The binder covered a mostly helical surface of the putative RNase MJ1380 from Methanocaldococcus jannaschii, where leucines and isoleucines lay among charged side chains, next to a loop bearing two aromatic rings.

Target sequence: MSKRDVKAFLYDILESANDVIEFTKDIDYNEFINNKMIRYAVIRALEIIGEASRYINNDFREKFPNVPWKEMVGLRNILIHKYFGIDYILLWKIVKEDVPKIKKEVEIV

Starting minibinder, 89 residues: MEQVFREWHRLFDRFLQSVDDDVNGDIPEDDIEDAFAGLSFVFKTSVENAAAERPDGEIAEEDLAEMNRILAKYKRKYNEVMARRRARQ

The two are predicted to dock like this:
């Protein structure tokens, strides 16, 4: 895996995290659950974060152990698999609490 | 904080029930492992943010201990669920 490939994946993570933040910054939970288009956009952005994280190899991850690489992949898996279901309270927590934390950790890479 | 912990007991229980209900093993084991790691991470963040709403922004020692008890409880339950799943394979 080249440094250019890793940069592209990191860019995808950061851009998607910024999108999530931007899409939800001016709404509350009630607006969120009543806006299917925003929910779909957020879920897609979280899928991109998880997909990009999966392609970053262990050698690179070991250089930045404070970044929650495995957990970022896990967020996608919670959202995608039909057997886990989507809990909107959980999705909202991820959006408002975890995505900003992920952005801060990935920015310093 | 009691309400935060009660909600997370529900979320962890629901997740583990969904894994246990997958009797045919349709969900890949690595996907389950990553999902549990993700859920645990969201839980820790939720506790941290609830503590940050306090004036001093510190996690009380008793809340940190309860968070760690919950993490340990659900790690044990997770291991039991995965063992049952593997026995069915």
């Amino acid at each position: 895996m080249s440094k250019r490939d890793v940069k592209a994946f990191l860019y995808d993570i950061l851009e998607s995290a910024n999108d999530v933040i931007e899409f939800t910054k001016d709404i509350d939970y009630n607006e969120f659950i009543n806006n299917k288009m925003i929910r779909y956009a957020v879920i897609r952005a979280l899928e991109i974060i998880g997909e990009a994280s999966r392609y970053i190899n262990n050698d690179f991850r070991e250089k930045f152990p404070n970044v929650p690489w495995k957990e970022m992949v896990g967020l996608r898996n919670i959202l995608i698999h039909k057997y886990f279901g989507i809990d909107y309270i959980l999705l909202w927590k991820i959006v408002k609490e975890d995505v900003p934390k992920i952005k801060k950790e990935v920015e310093i890479v | 904080m009691e309400q935060v912990f009660r909600e997370w007991h529900r979320l962890f229980d629901r997740f583990l029930q969904s894994v246990d209900d997958d009797v045919n093993g349709d969900i890949p084991e690595d996907d389950i492992e990553d999902a549990f790691a993700g859920l645990s991470f969201v839980f820790k963040t939720s506790v941290e943010n609830a503590a940050a709403e306090r004036p001093d922004g510190e996690i009380a020692e008793e809340d940190l201990a309860e968070m760690n008890r919950i993490l340990a409880k659900y790690k044990r339950k997770y291991n039991e669920v995965m063992a049952r799943r593997r026995a069915r394979q």

All structures and binding effects here were computed rather than measured.

The first mutant, G38M, replaced a glycine in binder helix 2 that only grazed target E71, G74, L75 and I78. Introduced into this binder, it was a predicted setback for binding. No reliable pose emerged, though a long side chain may have crowded the target helix.

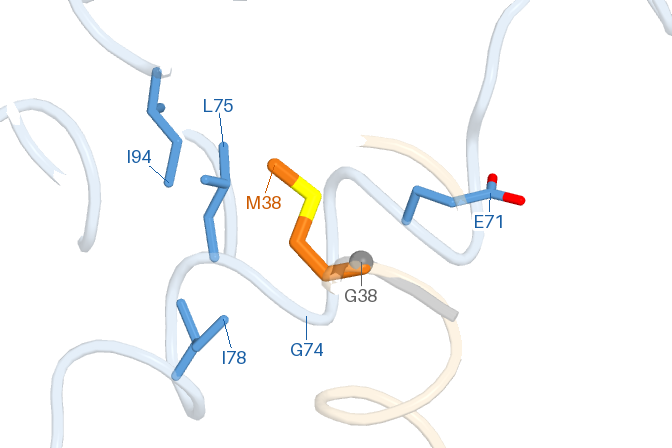
G38M near E71, G74, L75, I78 and I94, with the old side chain gray, the new one orange and target residues blue. The close-ups each come from a single predicted structure, whose polar contacts are dashed; the description keeps to bonds found in a majority of the models.

S18A removed a helix 1 hydroxyl that hydrogen-bonded to the backbone of target Y83. The variant was expected to bind more weakly than the starting design. It could not be placed with confidence, so the loss of polar contact was only a possible cause.

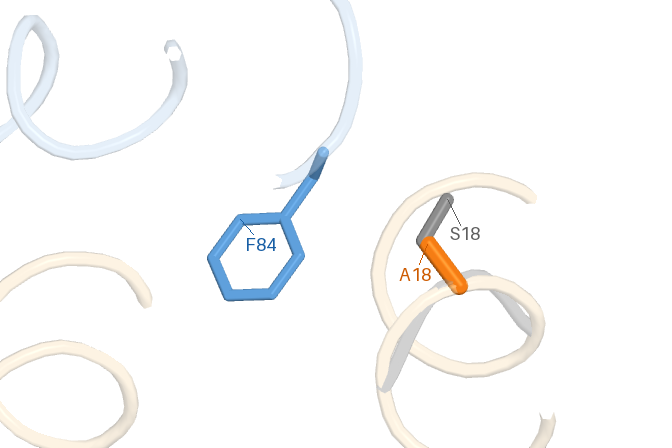
S18A near target F84, with the old binder laid onto the new pose.

V42S changed a helix 2 valine that rested against target I94 and D98. Predicted affinity rose sharply, and this mutant became the best design so far. The serine hydrogen-bonded to D98, suggesting that the carboxylate preferred a hydroxyl to a hydrocarbon neighbour. Binder E7, L11 and D22 also picked up contacts with target I89, D87 and Y83, respectively.

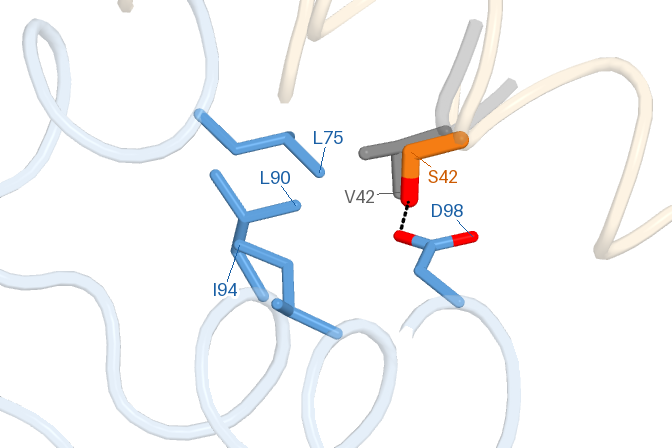
V42S among target L75, L90, I94 and D98.

L11W/T45R/E48T was built on the V42S design, in which L11 touched target D87, T45 met target E97 and K101 while hydrogen-bonding to D98, and E48 formed a salt bridge with K101. Against that design, modelled binding was far weaker, with no dependable pose. Added bulk or a more positive charge near target K101 could have been responsible, but the mutations were not tested separately.

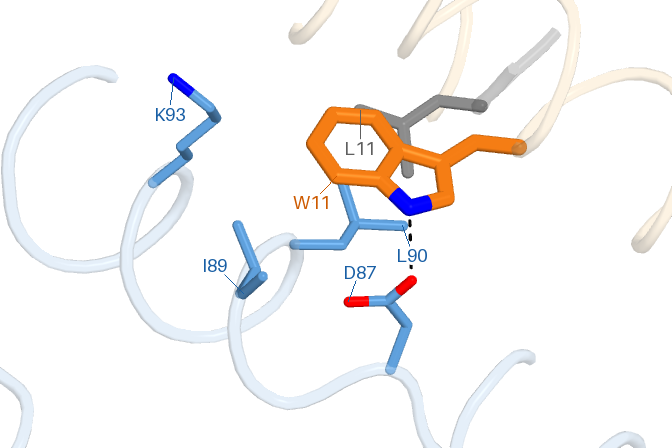
L11W beside target D87, I89, L90 and K93.

L11N/D31S/A35H altered the same leucine and two helix 2 residues: D31, which hydrogen-bonded to target N77 and H81, and A35, which lay against target F84. The computed binding call was a large loss. The pose was uncertain and no single mutation could be blamed, although serine might have fallen short of H81, and histidine might not have fitted where alanine had.

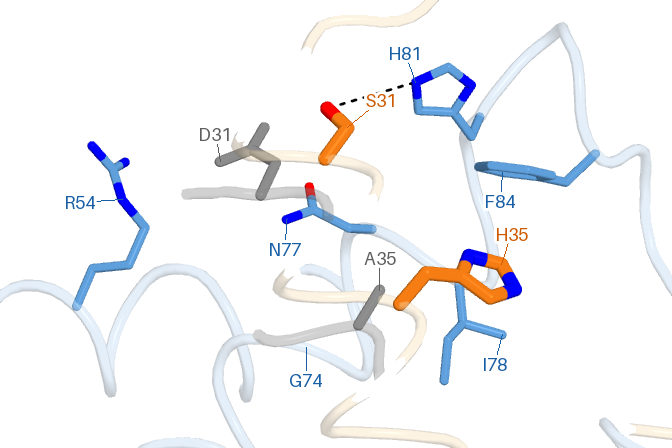
D31S and A35H with target R54, G74, N77, I78, H81 and F84.

N49H exchanged a helix 2 asparagine that leaned on target E97. According to the prediction, the variant bound much like the best design so far, and it was not kept. Histidine made the same contact with E97, apparently adding little.

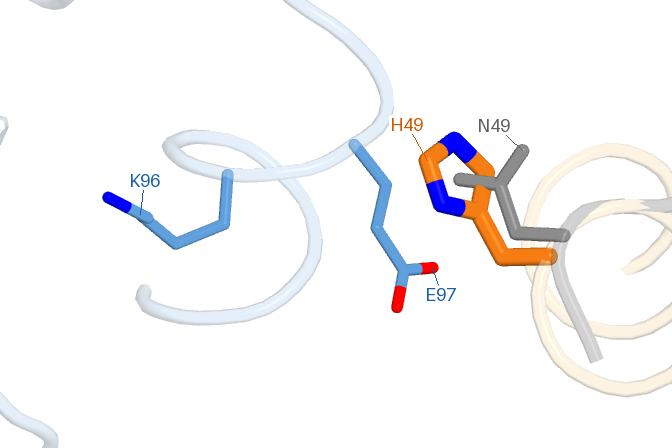
N49H next to target K96 and E97.

D26E lengthened a binder loop residue that hydrogen-bonded to target Y83. In the V42S design, it was a neutral change for predicted binding and was set aside. Glutamate kept the bond and also lay against the tyrosine, so either acid seemed able to reach it.

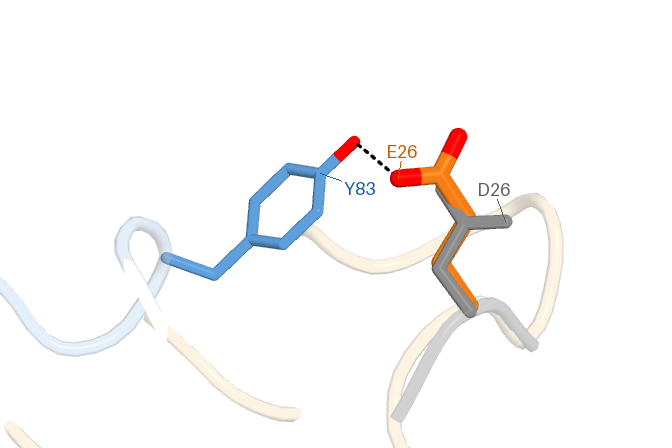
D26E beside target Y83.

G38M was then made in the V42S background, where the glycine lightly brushed target E71, G74 and L75. The variant was expected to bind more weakly than the best design so far. Methionine contacted those residues plus target I78 and D98, while binder L11 and F15 lost touch with target D87 and F84. Making room for it probably shifted the binder at the expense of helix 1.

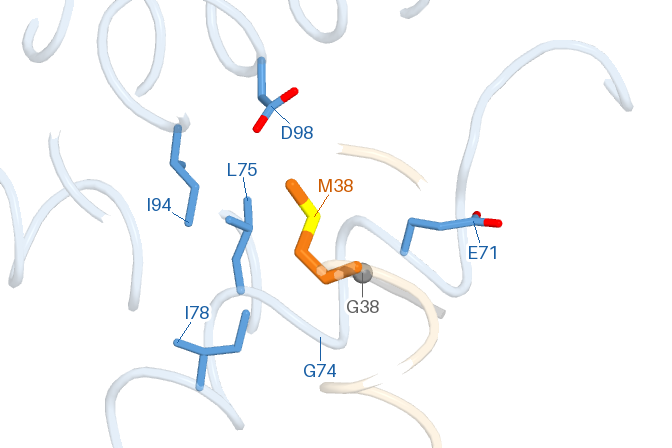
G38M among target E71, G74, L75, I78, I94 and D98.

F41W enlarged a helix 2 ring that sat against target P68, E71, D98, K101 and I102. Predicted affinity edged up, and the mutation was carried forward with V42S. Tryptophan kept those neighbours and also reached target L75, likely filling the site more completely. Meanwhile binder A35 moved its contact from target F84 to I78, and binder T45 lost its hydrogen bond to D98.

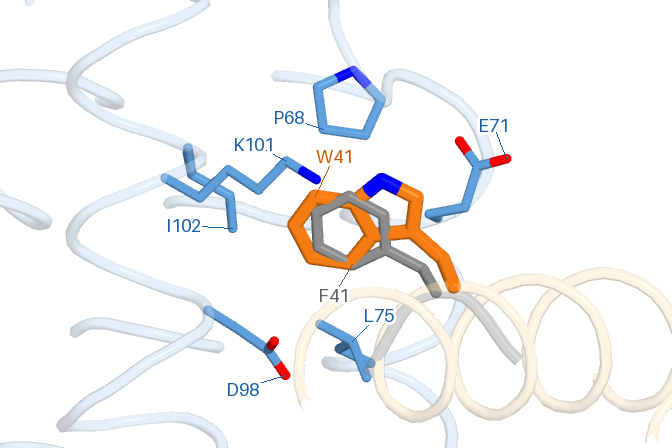
F41W with target P68, E71, L75, D98, K101 and I102.

F15W made the same exchange in helix 1, where the phenylalanine touched target F84. Compared with the best design so far, modelled binding was equivalent, and F15 stayed. Tryptophan still met only F84, and new binder contacts with target Y83 may have offset those lost with target D87, I89 and L90.

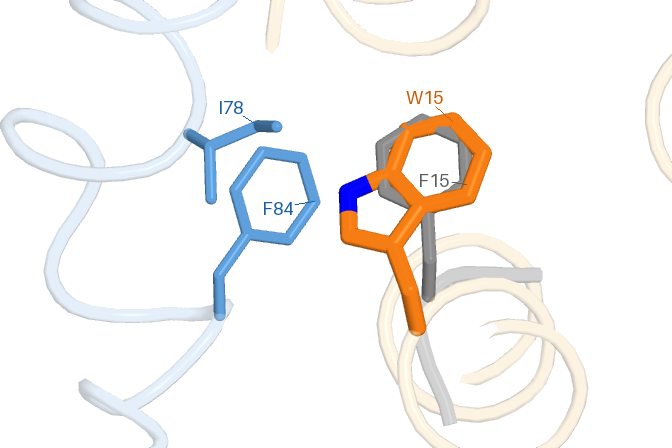
F15W near target I78 and F84.

W8F shrank a helix 1 ring that lay across target L90 and K93. The computed call was essentially no change, and W8 was retained. Phenylalanine touched only K93, but binder S42 and S46 also engaged that lysine, perhaps compensating for the smaller ring.

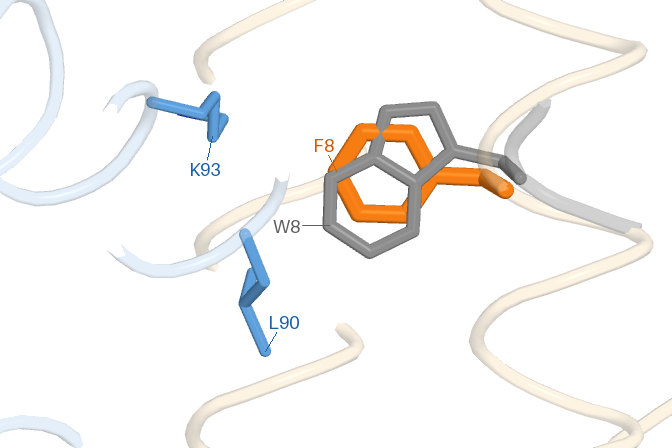
W8F beside target L90 and K93.

R14K/D34S/W41F changed R14, salt-bridged to target D87, and D34, which touched target V73 and paired with K70, and it reverted the tryptophan that reached target L75. According to the prediction, this variant bound worse than the best design so far. Lysine kept the D87 bridge with less packing, serine traded the K70 bridge for a hydrogen bond to target N77, and phenylalanine lost L75. The earlier F41W result suggested that the reversion explained part of the drop.

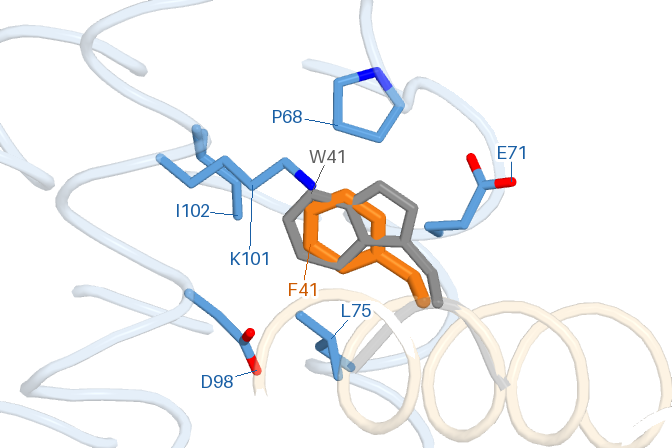
W41F with target P68, E71, L75, D98, K101 and I102.

D26E/T45N/N49H was made on the F41W/V42S design. There D26 bonded to and touched target Y83, T45 rested on target E97 and K101, and N49 scarcely reached E97. Together the mutations were a slight improvement for predicted binding, and all were kept. N45 hydrogen-bonded to target D98 and K101, H49 settled against E97, and E26 preserved the Y83 contacts. An amide can both donate to an acid and accept from a lysine, which made T45N a plausible contributor. The other two had been neutral alone in an earlier background, but no mutant isolated T45N.

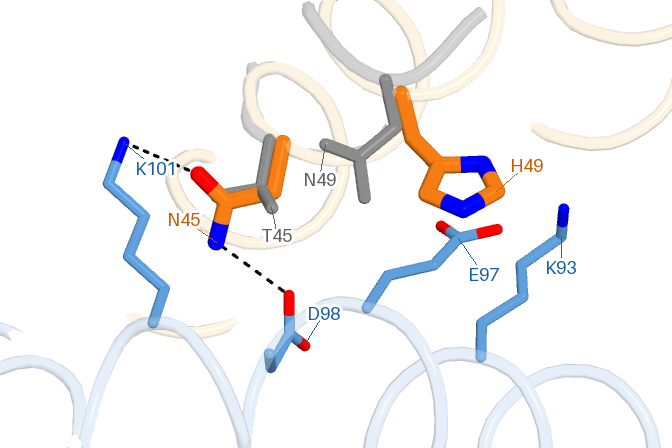
T45N and N49H near target K93, E97, D98 and K101.

V19H replaced a helix 1 valine that touched target F84. Binding was expected to be on par with the best design so far, which stayed unchanged. Histidine found no lasting partner, and binder F15 and S18 lost their respective contacts with target F84 and the Y83 backbone, while binder R14 gained a bond to the backbone of target G85. The contacts did not readily explain why this cost so little.

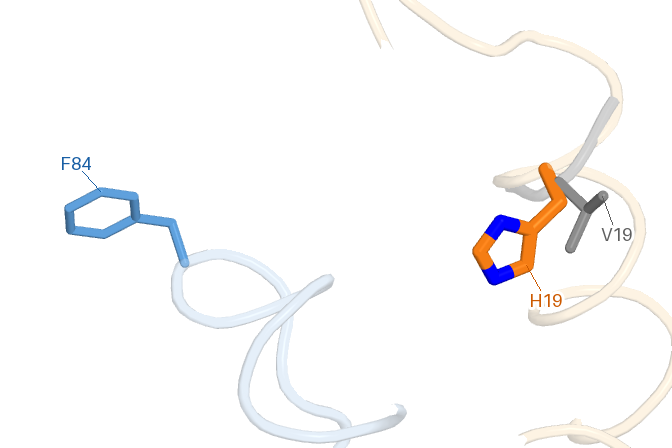
V19H near target F84.

D34N removed the charge from the helix 2 aspartate that touched target V73 and formed a salt bridge with K70. Predicted affinity stayed about level, and the mutation was not adopted. Asparagine remained against both residues without the bridge, implying that this ion pair contributed little, as is common for those exposed to water.

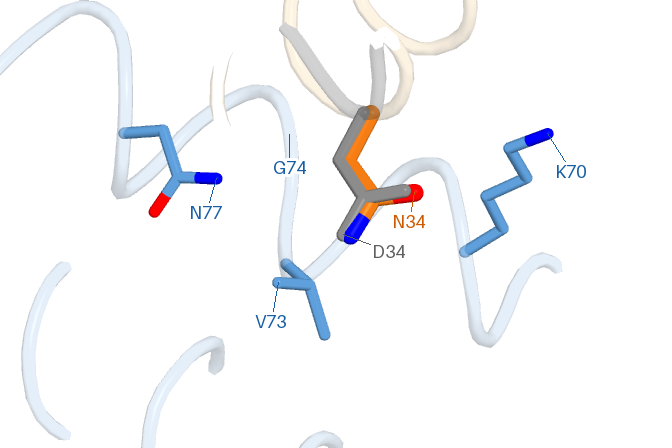
D34N with target K70, V73, G74 and N77.

The best design overall carried D26E/F41W/V42S/T45N/N49H. It had a confidently modelled interface and was predicted to bind far better than the start.

Final sequence: MEQVFREWHRLFDRFLQSVDDDVNGEIPEDDIEDAFAGLSWSFKNSVEHAAAERPDGEIAEEDLAEMNRILAKYKRKYNEVMARRRARQ

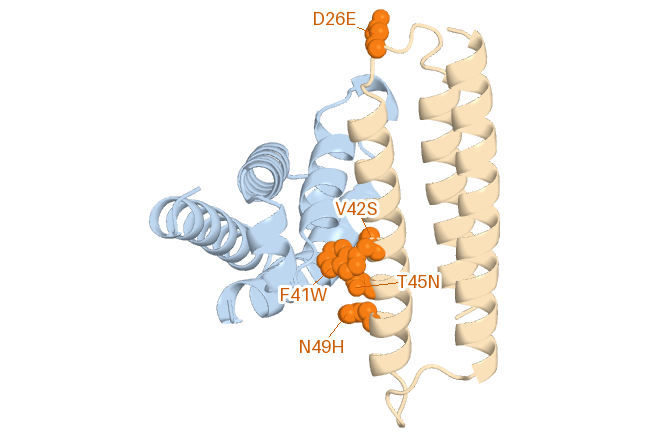
The final complex, with the target pale blue, the binder pale orange and the side chains that differ from the start as orange spheres.

The predictions favored a binder whose helix 2 offered a small hydrogen-bonding side chain at position 42 for target D98, the source of the largest gain. They also favored a large aromatic at 41, with tryptophan reaching target L75, and glycine over methionine at 38. Polar residues at 45, 48 and 49 complemented target E97, D98 and K101. Elsewhere, an acid at binder 26 met target Y83, serine was preferred to alanine at 18, and binder R10 and R14 paired with target D87.

Binder positions 8 and 15 accepted either aromatic tried, 19 tolerated histidine, and 34 did not need its charge. The changes to avoid for predicted binding were bulk at 38, removal of the hydroxyl at 18, and the combinations R14K/D34S/W41F and, above all, L11W/T45R/E48T and L11N/D31S/A35H.